The starting design is a 63-residue helical minibinder, and the model finds no convincing way to seat it on its target, the regulatory protein RecX from Bacteroidales (possibly a single domain of it). All structures and effects described here are computed predictions, unverified by experiment.

Target sequence: MTEPELLNRMAALCSGSEHCIQDIQKKMASADLPPEAKERIIARLLQEKFIDEERFCRSFVRDKIRFNKWGRVKVGYELRRRNIPYSCYADALEGFDMEEYRAILSGLLREKKRSVRGKDQREVFYKLLRFAAGRGFESGETIRCLKELDIETDDYEENTD

Starting binder: MSDEDEEIREFLLEVAEEFRADDGDGDDDLIKAIVAEFFKDVREYLASNSKDSRRRRRRRRRR

Each step edits the incumbent, meaning the best design so far, and is judged against it. Edited residues always belong to the binder.

The first step puts glutamine in place of Glu18 in helix 1, with leucine in place of Asp41 and valine in place of Leu46 in helix 2. Together they are predicted to weaken binding. Neither version docks reliably, so there are no contacts to explain why.

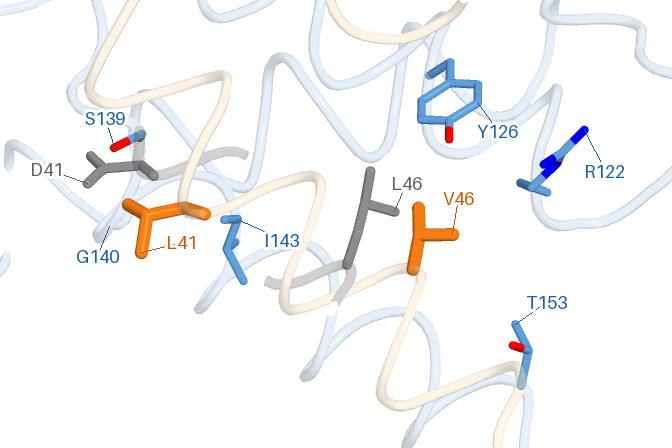
Leucine at 41 and valine at 46 near target Arg122, Ser139 and Ile143, with old side chains gray, new ones orange and target residues blue. Throughout, dashed lines are the polar contacts of just the one model drawn; a bond that most other predictions lack is treated as absent in the text.

Next comes asparagine in place of Asp23, in helix 1; predicted binding is enhanced. The binder now has a defined pose, with Asn23 hydrogen-bonding to target Lys74 and resting against that lysine and Tyr77. A neutral amide may be easier to tuck against an aromatic ring than a charged carboxylate. This design becomes the incumbent.

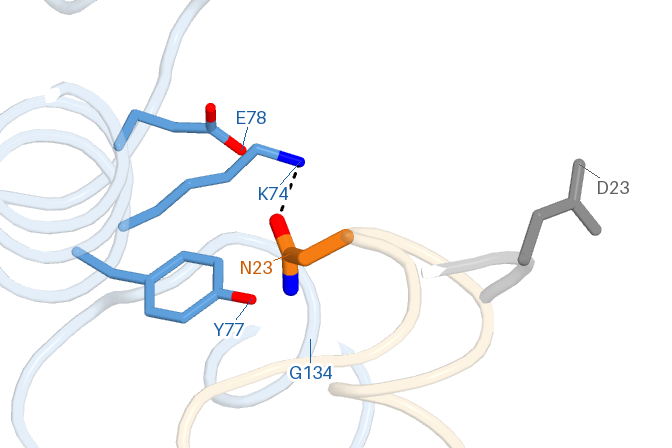
Asparagine at 23 with target Lys74, Tyr77, Glu78 and Gly134, the old binder overlaid on the new pose.

The variant with leucine in place of Tyr45, in helix 2, is expected to lose affinity. The tyrosine lies against target Phe125, Ile143, Lys147 and Glu152, and hydrogen-bonds to Glu152 and the Thr153 backbone. Leucine is shorter and has no hydroxyl, which may be why the pose becomes uncertain.

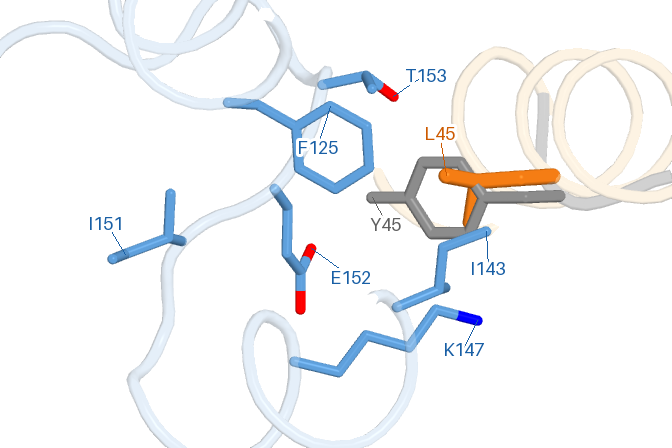
Leucine at 45 with target Phe125, Ile143, Lys147 and Glu152.

Glutamine in place of Glu7 and tyrosine in place of Phe11, both in helix 1, plus glutamate in place of Asp25 in the loop, are predicted to weaken binding greatly. In the incumbent, Glu7 forms a salt bridge with target Arg122, Phe11 sits against target Tyr126, Leu129 and Arg130, and the Asp25 backbone bonds to target Tyr77. The variant has no dependable pose. The lost charge or the added hydroxyl could be responsible, but neither is tested alone.

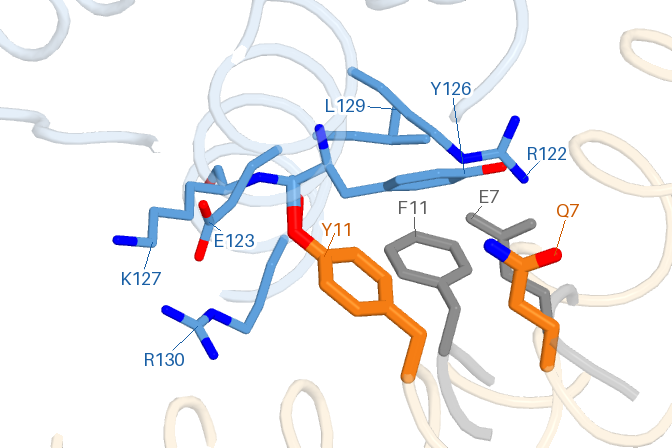
Tyrosine at 11 and glutamine at 7 with target Arg122, Tyr126, Leu129 and Arg130.

Another step takes glutamate in place of Leu30, threonine in place of Phe38 and leucine in place of Tyr45, all in helix 2; modelled binding is diminished. Leu30 normally touches target Tyr77, and Phe38 covers target Leu129, Ala133 and Ser139. The pose is unresolved again, but leucine at 45 does that by itself, so we learn little about the other two.

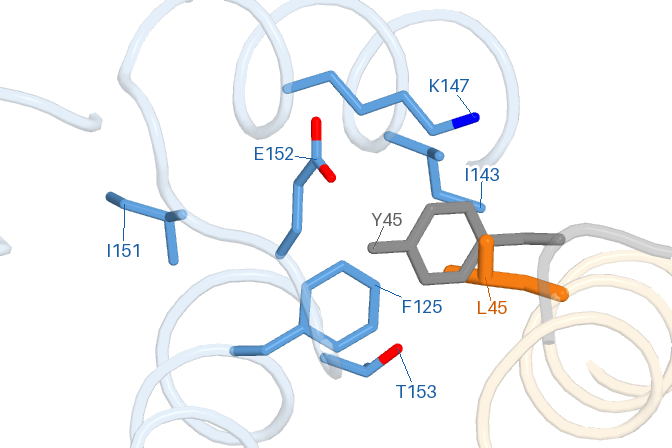
Leucine at 45 beside target Phe125, Ile143, Lys147 and Thr153.

With methionine in place of Leu30 and aspartate in place of Glu37 in helix 2, and histidine in place of Arg57 in helix 3, the variant should roughly keep its predicted affinity. Methionine reaches past target Tyr77 to Val73 and Arg80, without evident benefit. Position 37 grazes target Ser139 either way, and 57 gives up only a faint touch on target Tyr156. The incumbent stays.

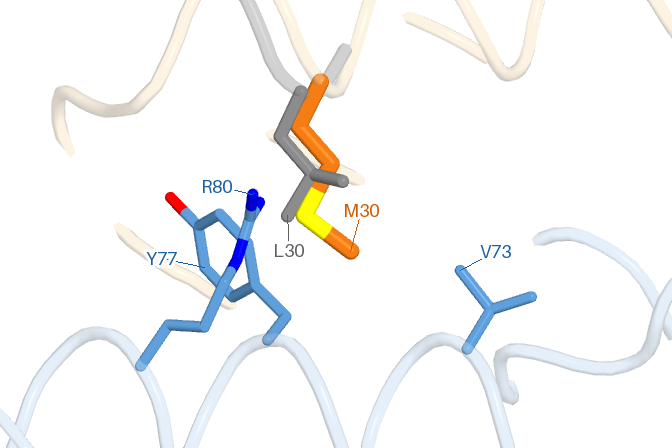
Methionine at 30 with target Val73, Tyr77 and Arg80.

Glutamate in place of Leu30 and glutamine in place of Asn49 in helix 2, with proline in place of Arg61 in helix 3, have little effect on computed binding. Glu30 stays against target Tyr77 and pairs with Arg80, while hydrogen bonds from binder positions 49 and 45 to target Thr153 disappear. Position 61 has hardly any contact to lose. Gains and losses may cancel, and the edits are dropped.

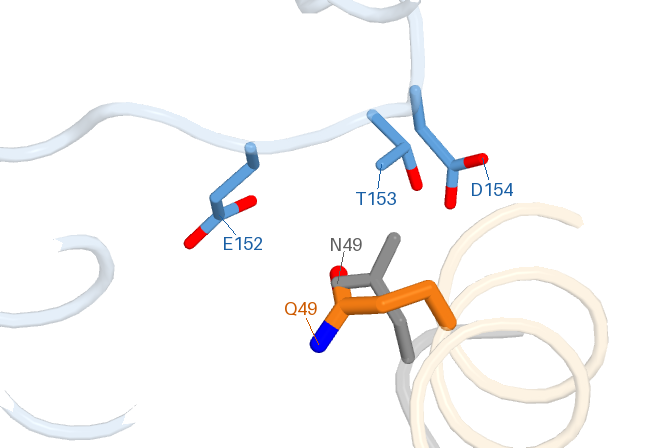
Glutamine at 49 with target Glu152, Thr153 and Asp154.

Put proline in place of Asp3, at the start of helix 1, and predicted binding is preserved. Neither residue holds a contact with the target, and a helix's first turn usually accommodates proline. The incumbent is unchanged.

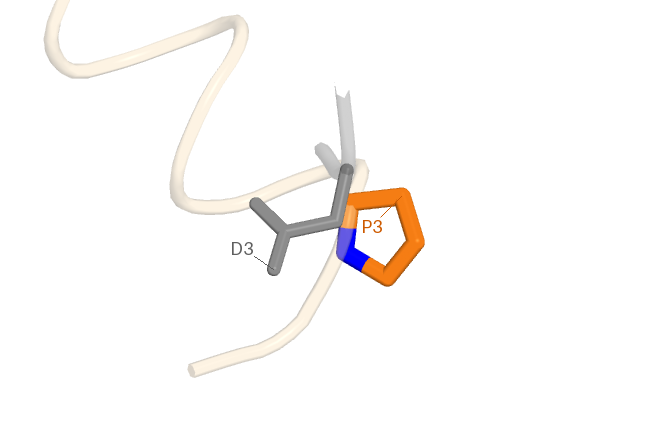
Proline at 3, with no target residue near enough to draw.

The variant with glutamine in place of Glu18 in helix 1, and tyrosine in place of both Leu30 and Ile34 in helix 2, is expected to gain a great deal of affinity. Ile34 touches only target Val73, whereas Tyr34 also covers Ala133, Gly136 and Phe137 and hydrogen-bonds to the backbones of Ala133 and Phe137. Tyr30 extends from target Tyr77 to Val73 and Arg80, bonding to the Val73 and Tyr77 backbones. Gln18 still leans on target Arg130 but loses the salt bridge.

The rings plausibly fill space that smaller side chains leave open, especially where small target residues expose backbone, though the credit belongs to the set. All three edits enter the incumbent, alongside Asn23.

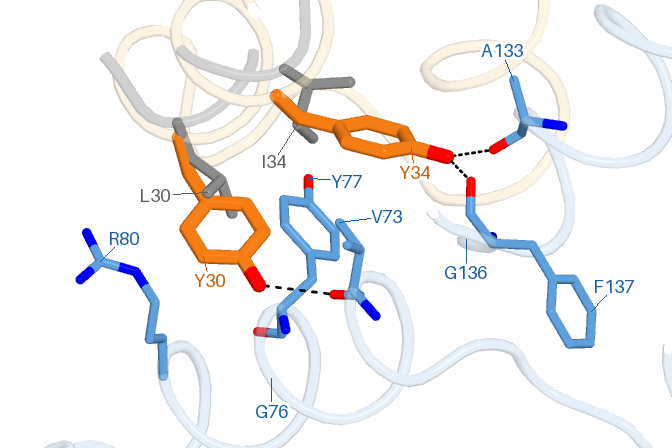
Tyrosines at 34 and 30 with target Val73, Tyr77, Arg80, Ala133 and Phe137.

Alanine in place of Gly26, in the loop, is predicted to weaken binding sharply. The glycine's backbone hydrogen bond to target Tyr77 goes, as do binder Phe19's contact with target Gly134 and binder Arg56's salt bridge to target Asp154. A few contacts appear elsewhere, so the binder seems to shift, though it is unclear why one methyl group should cost so much.

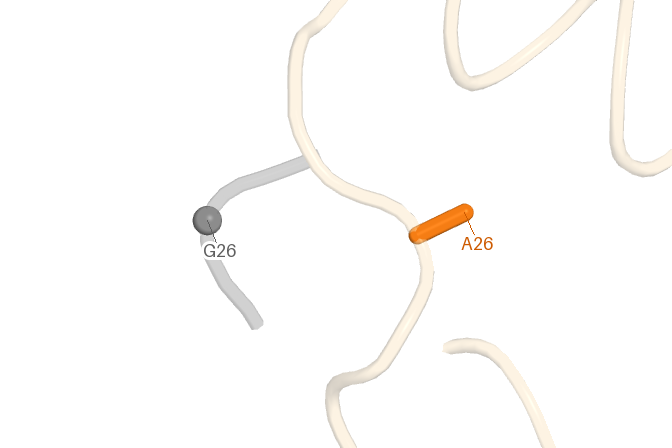
Alanine at 26, the old binder overlaid on the new pose, with no target residue near enough to draw.

Now take threonine in place of Phe38, in helix 2, by itself; modelled binding is greatly diminished. Threonine hydrogen-bonds to target Ser139 but no longer covers Leu129 or Ala133. A small polar group is apparently a poor trade for a ring on this nonpolar patch.

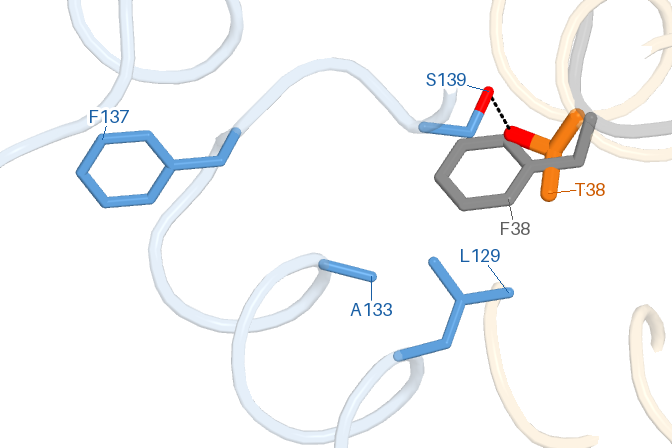
Threonine at 38 with target Leu129, Ala133, Phe137 and Ser139.

The variant with proline in place of Asp3 and glutamate in place of Asp22 in helix 1, plus alanine in place of Gly26 in the loop, is expected to keep about the same affinity. Position 3 remains uninvolved, and Glu22 meets target Gly134 as aspartate does. This time Ala26 retains the backbone bond to target Tyr77, so glycine is not indispensable; what matters may be how the loop sits. Nothing is carried forward.

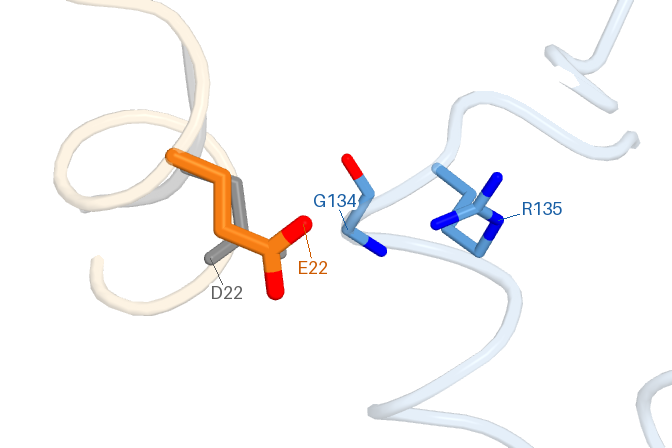
Glutamate at 22 with target Gly134 and Arg135.

Lysine in place of Ile8 in helix 1, glutamate in place of Gly26 in the loop and threonine in place of Val42 in helix 2 are predicted to weaken binding substantially. Glu26 keeps the backbone bond and adds a salt bridge to target Arg81. However, positions 8 and 42 lose their light contact with target Tyr126, and binder Glu7 loses its hydrogen bond to it. Polar replacements may unsettle the packing there, though no edit is isolated.

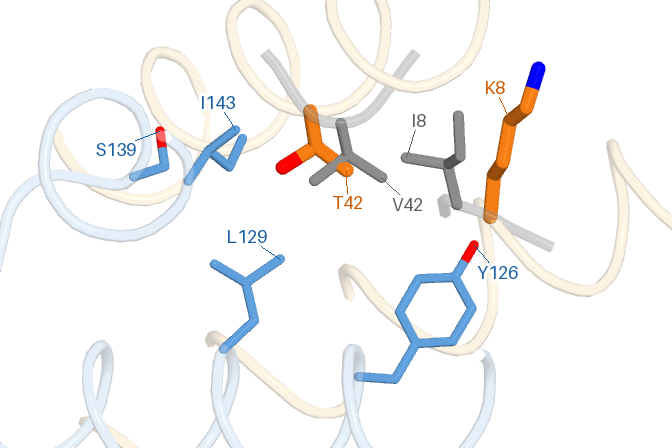
Threonine at 42 and lysine at 8 with target Tyr126, Leu129 and Ile143.

Then come glutamine in place of Phe11 in helix 1, with leucine in place of Tyr30 and valine in place of Tyr34 in helix 2; computed binding is much diminished. Gln11 hydrogen-bonds to target Arg130 but leaves Leu129. Leu30 reaches only target Tyr77, Val34 just brushes target Val73, and both tyrosines' hydrogen bonds are gone. Removing three rings at once probably sacrifices too much buried surface.

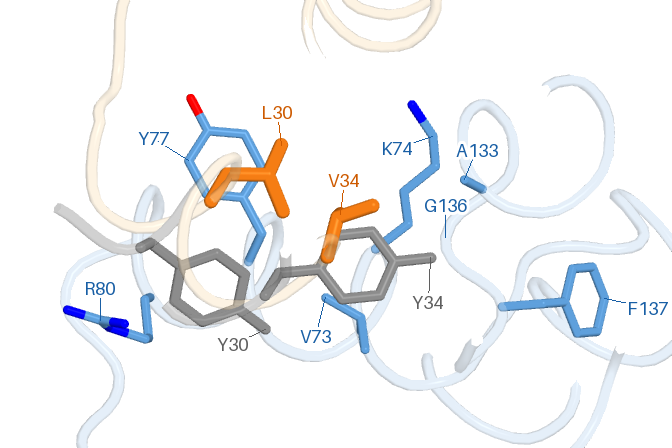
Valine at 34 and leucine at 30 with target Val73, Tyr77, Ala133 and Phe137.

The variant with arginine in place of Leu13, in helix 1, is expected to hold its affinity. Neither side chain engages the target, which probably explains the tolerance, and the incumbent stands.

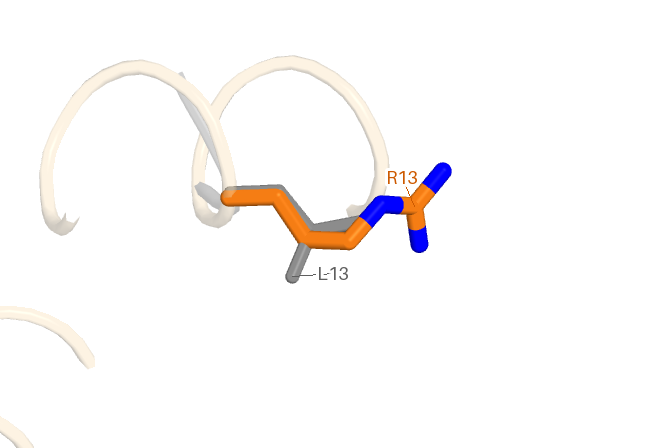
Arginine at 13, with no target residue near enough to draw.

Methionine in place of Gly24 in the loop, with tyrosine in place of both Ile31 and Asn49 in helix 2, is predicted to weaken binding severely. In the incumbent, the Gly24 backbone and Ile31 both engage target Tyr77, while Asn49 skims target Glu152 and Thr153. The variant cannot be placed with confidence. Crowding around Tyr77 is one possible cause.

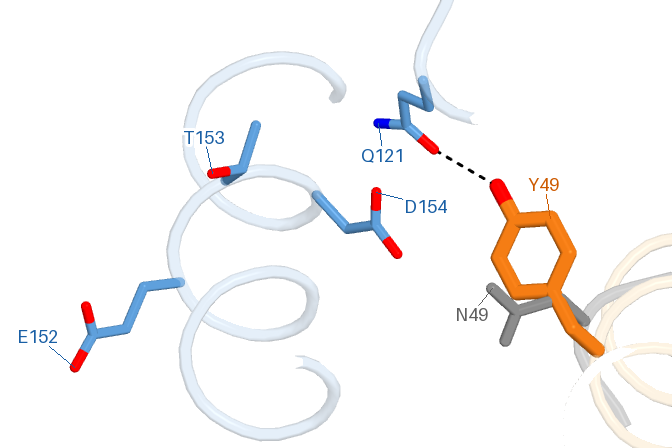
Tyrosine at 49 with target Gln121, Glu152, Thr153 and Asp154.

Take glutamate in place of Asp25 in the loop, with phenylalanine in place of Tyr30 and asparagine in place of Ser53 in helix 2; predicted binding is essentially preserved. Position 25 stays marginal to target Tyr77, and 53 loses a slight touch on target Asp154. Phe30 covers target Val73, Tyr77 and Arg80 without tyrosine's hydrogen bonds, suggesting that the hydroxyl is dispensable here. The incumbent remains.

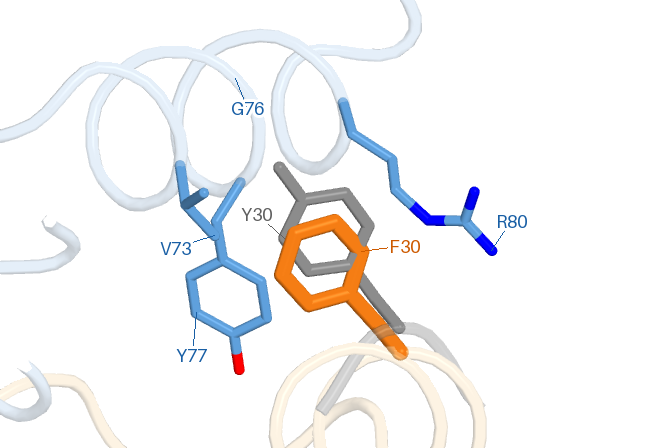
Phenylalanine at 30 with target Val73, Gly76, Tyr77 and Arg80.

The variant with tryptophan in place of Phe11, in helix 1, is expected to lose affinity. It keeps contact with target Tyr126, Leu129 and Arg130 and even adds a hydrogen bond to the Tyr126 backbone, but binder Phe19 comes off target Gly134. The larger ring may nudge the helix out of position.

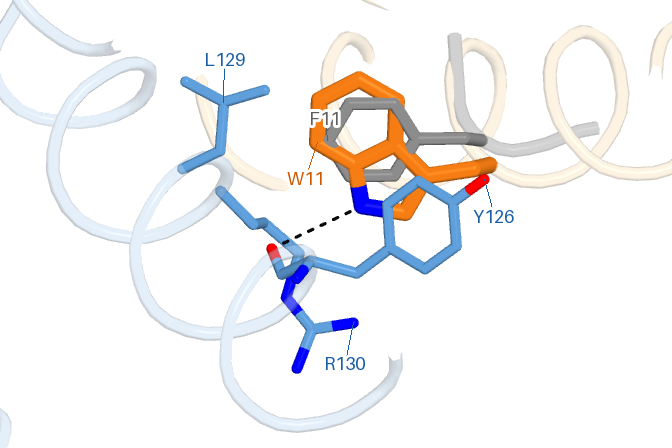
Tryptophan at 11 with target Tyr126, Leu129 and Arg130.

The best design overall therefore carries Gln18, Asn23, Tyr30 and Tyr34. It has a confidently modelled interface and is predicted to bind far better than the start.

Final binder: MSDEDEEIREFLLEVAEQFRADNGDGDDDYIKAYVAEFFKDVREYLASNSKDSRRRRRRRRRR

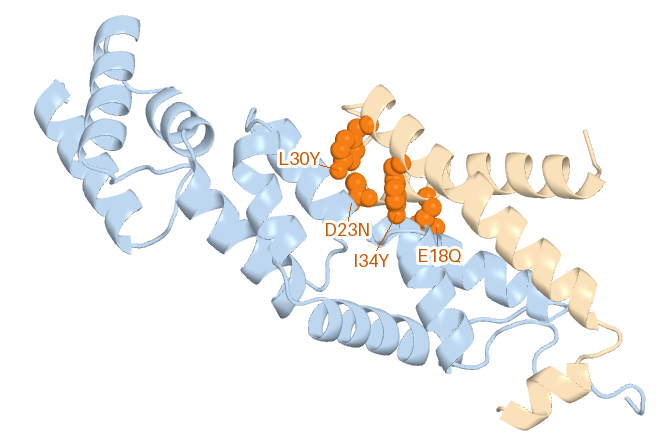
The final complex, with the target pale blue, the binder pale orange and side chains that differ from the start as orange spheres.

For this target, the predictions favor a row of aromatic side chains: phenylalanine at binder position 11 against target Tyr126 and Leu129, phenylalanine at 38 over Leu129 and Ala133, and tyrosine at 45 against Phe125 and Ile143. They also favor tyrosine at 34, reaching the target backbone at Ala133 and Phe137, together with tyrosine or phenylalanine at 30. Target Tyr77 is a hub, met by asparagine at 23, Ile31 and the backbone of the binder's loop. Binder Glu7, Glu14 and Asp27 pair with target Arg122, Arg130 and Arg80 respectively, though none is tested alone.

The predictions argue against shrinking the rings at 38 and 45, enlarging the one at 11, or disturbing the loop's hold on target Tyr77, and a new hydrogen bond or salt bridge does not reliably make up for lost packing. Binder positions 3 and 13 lie off the interface and look free to vary.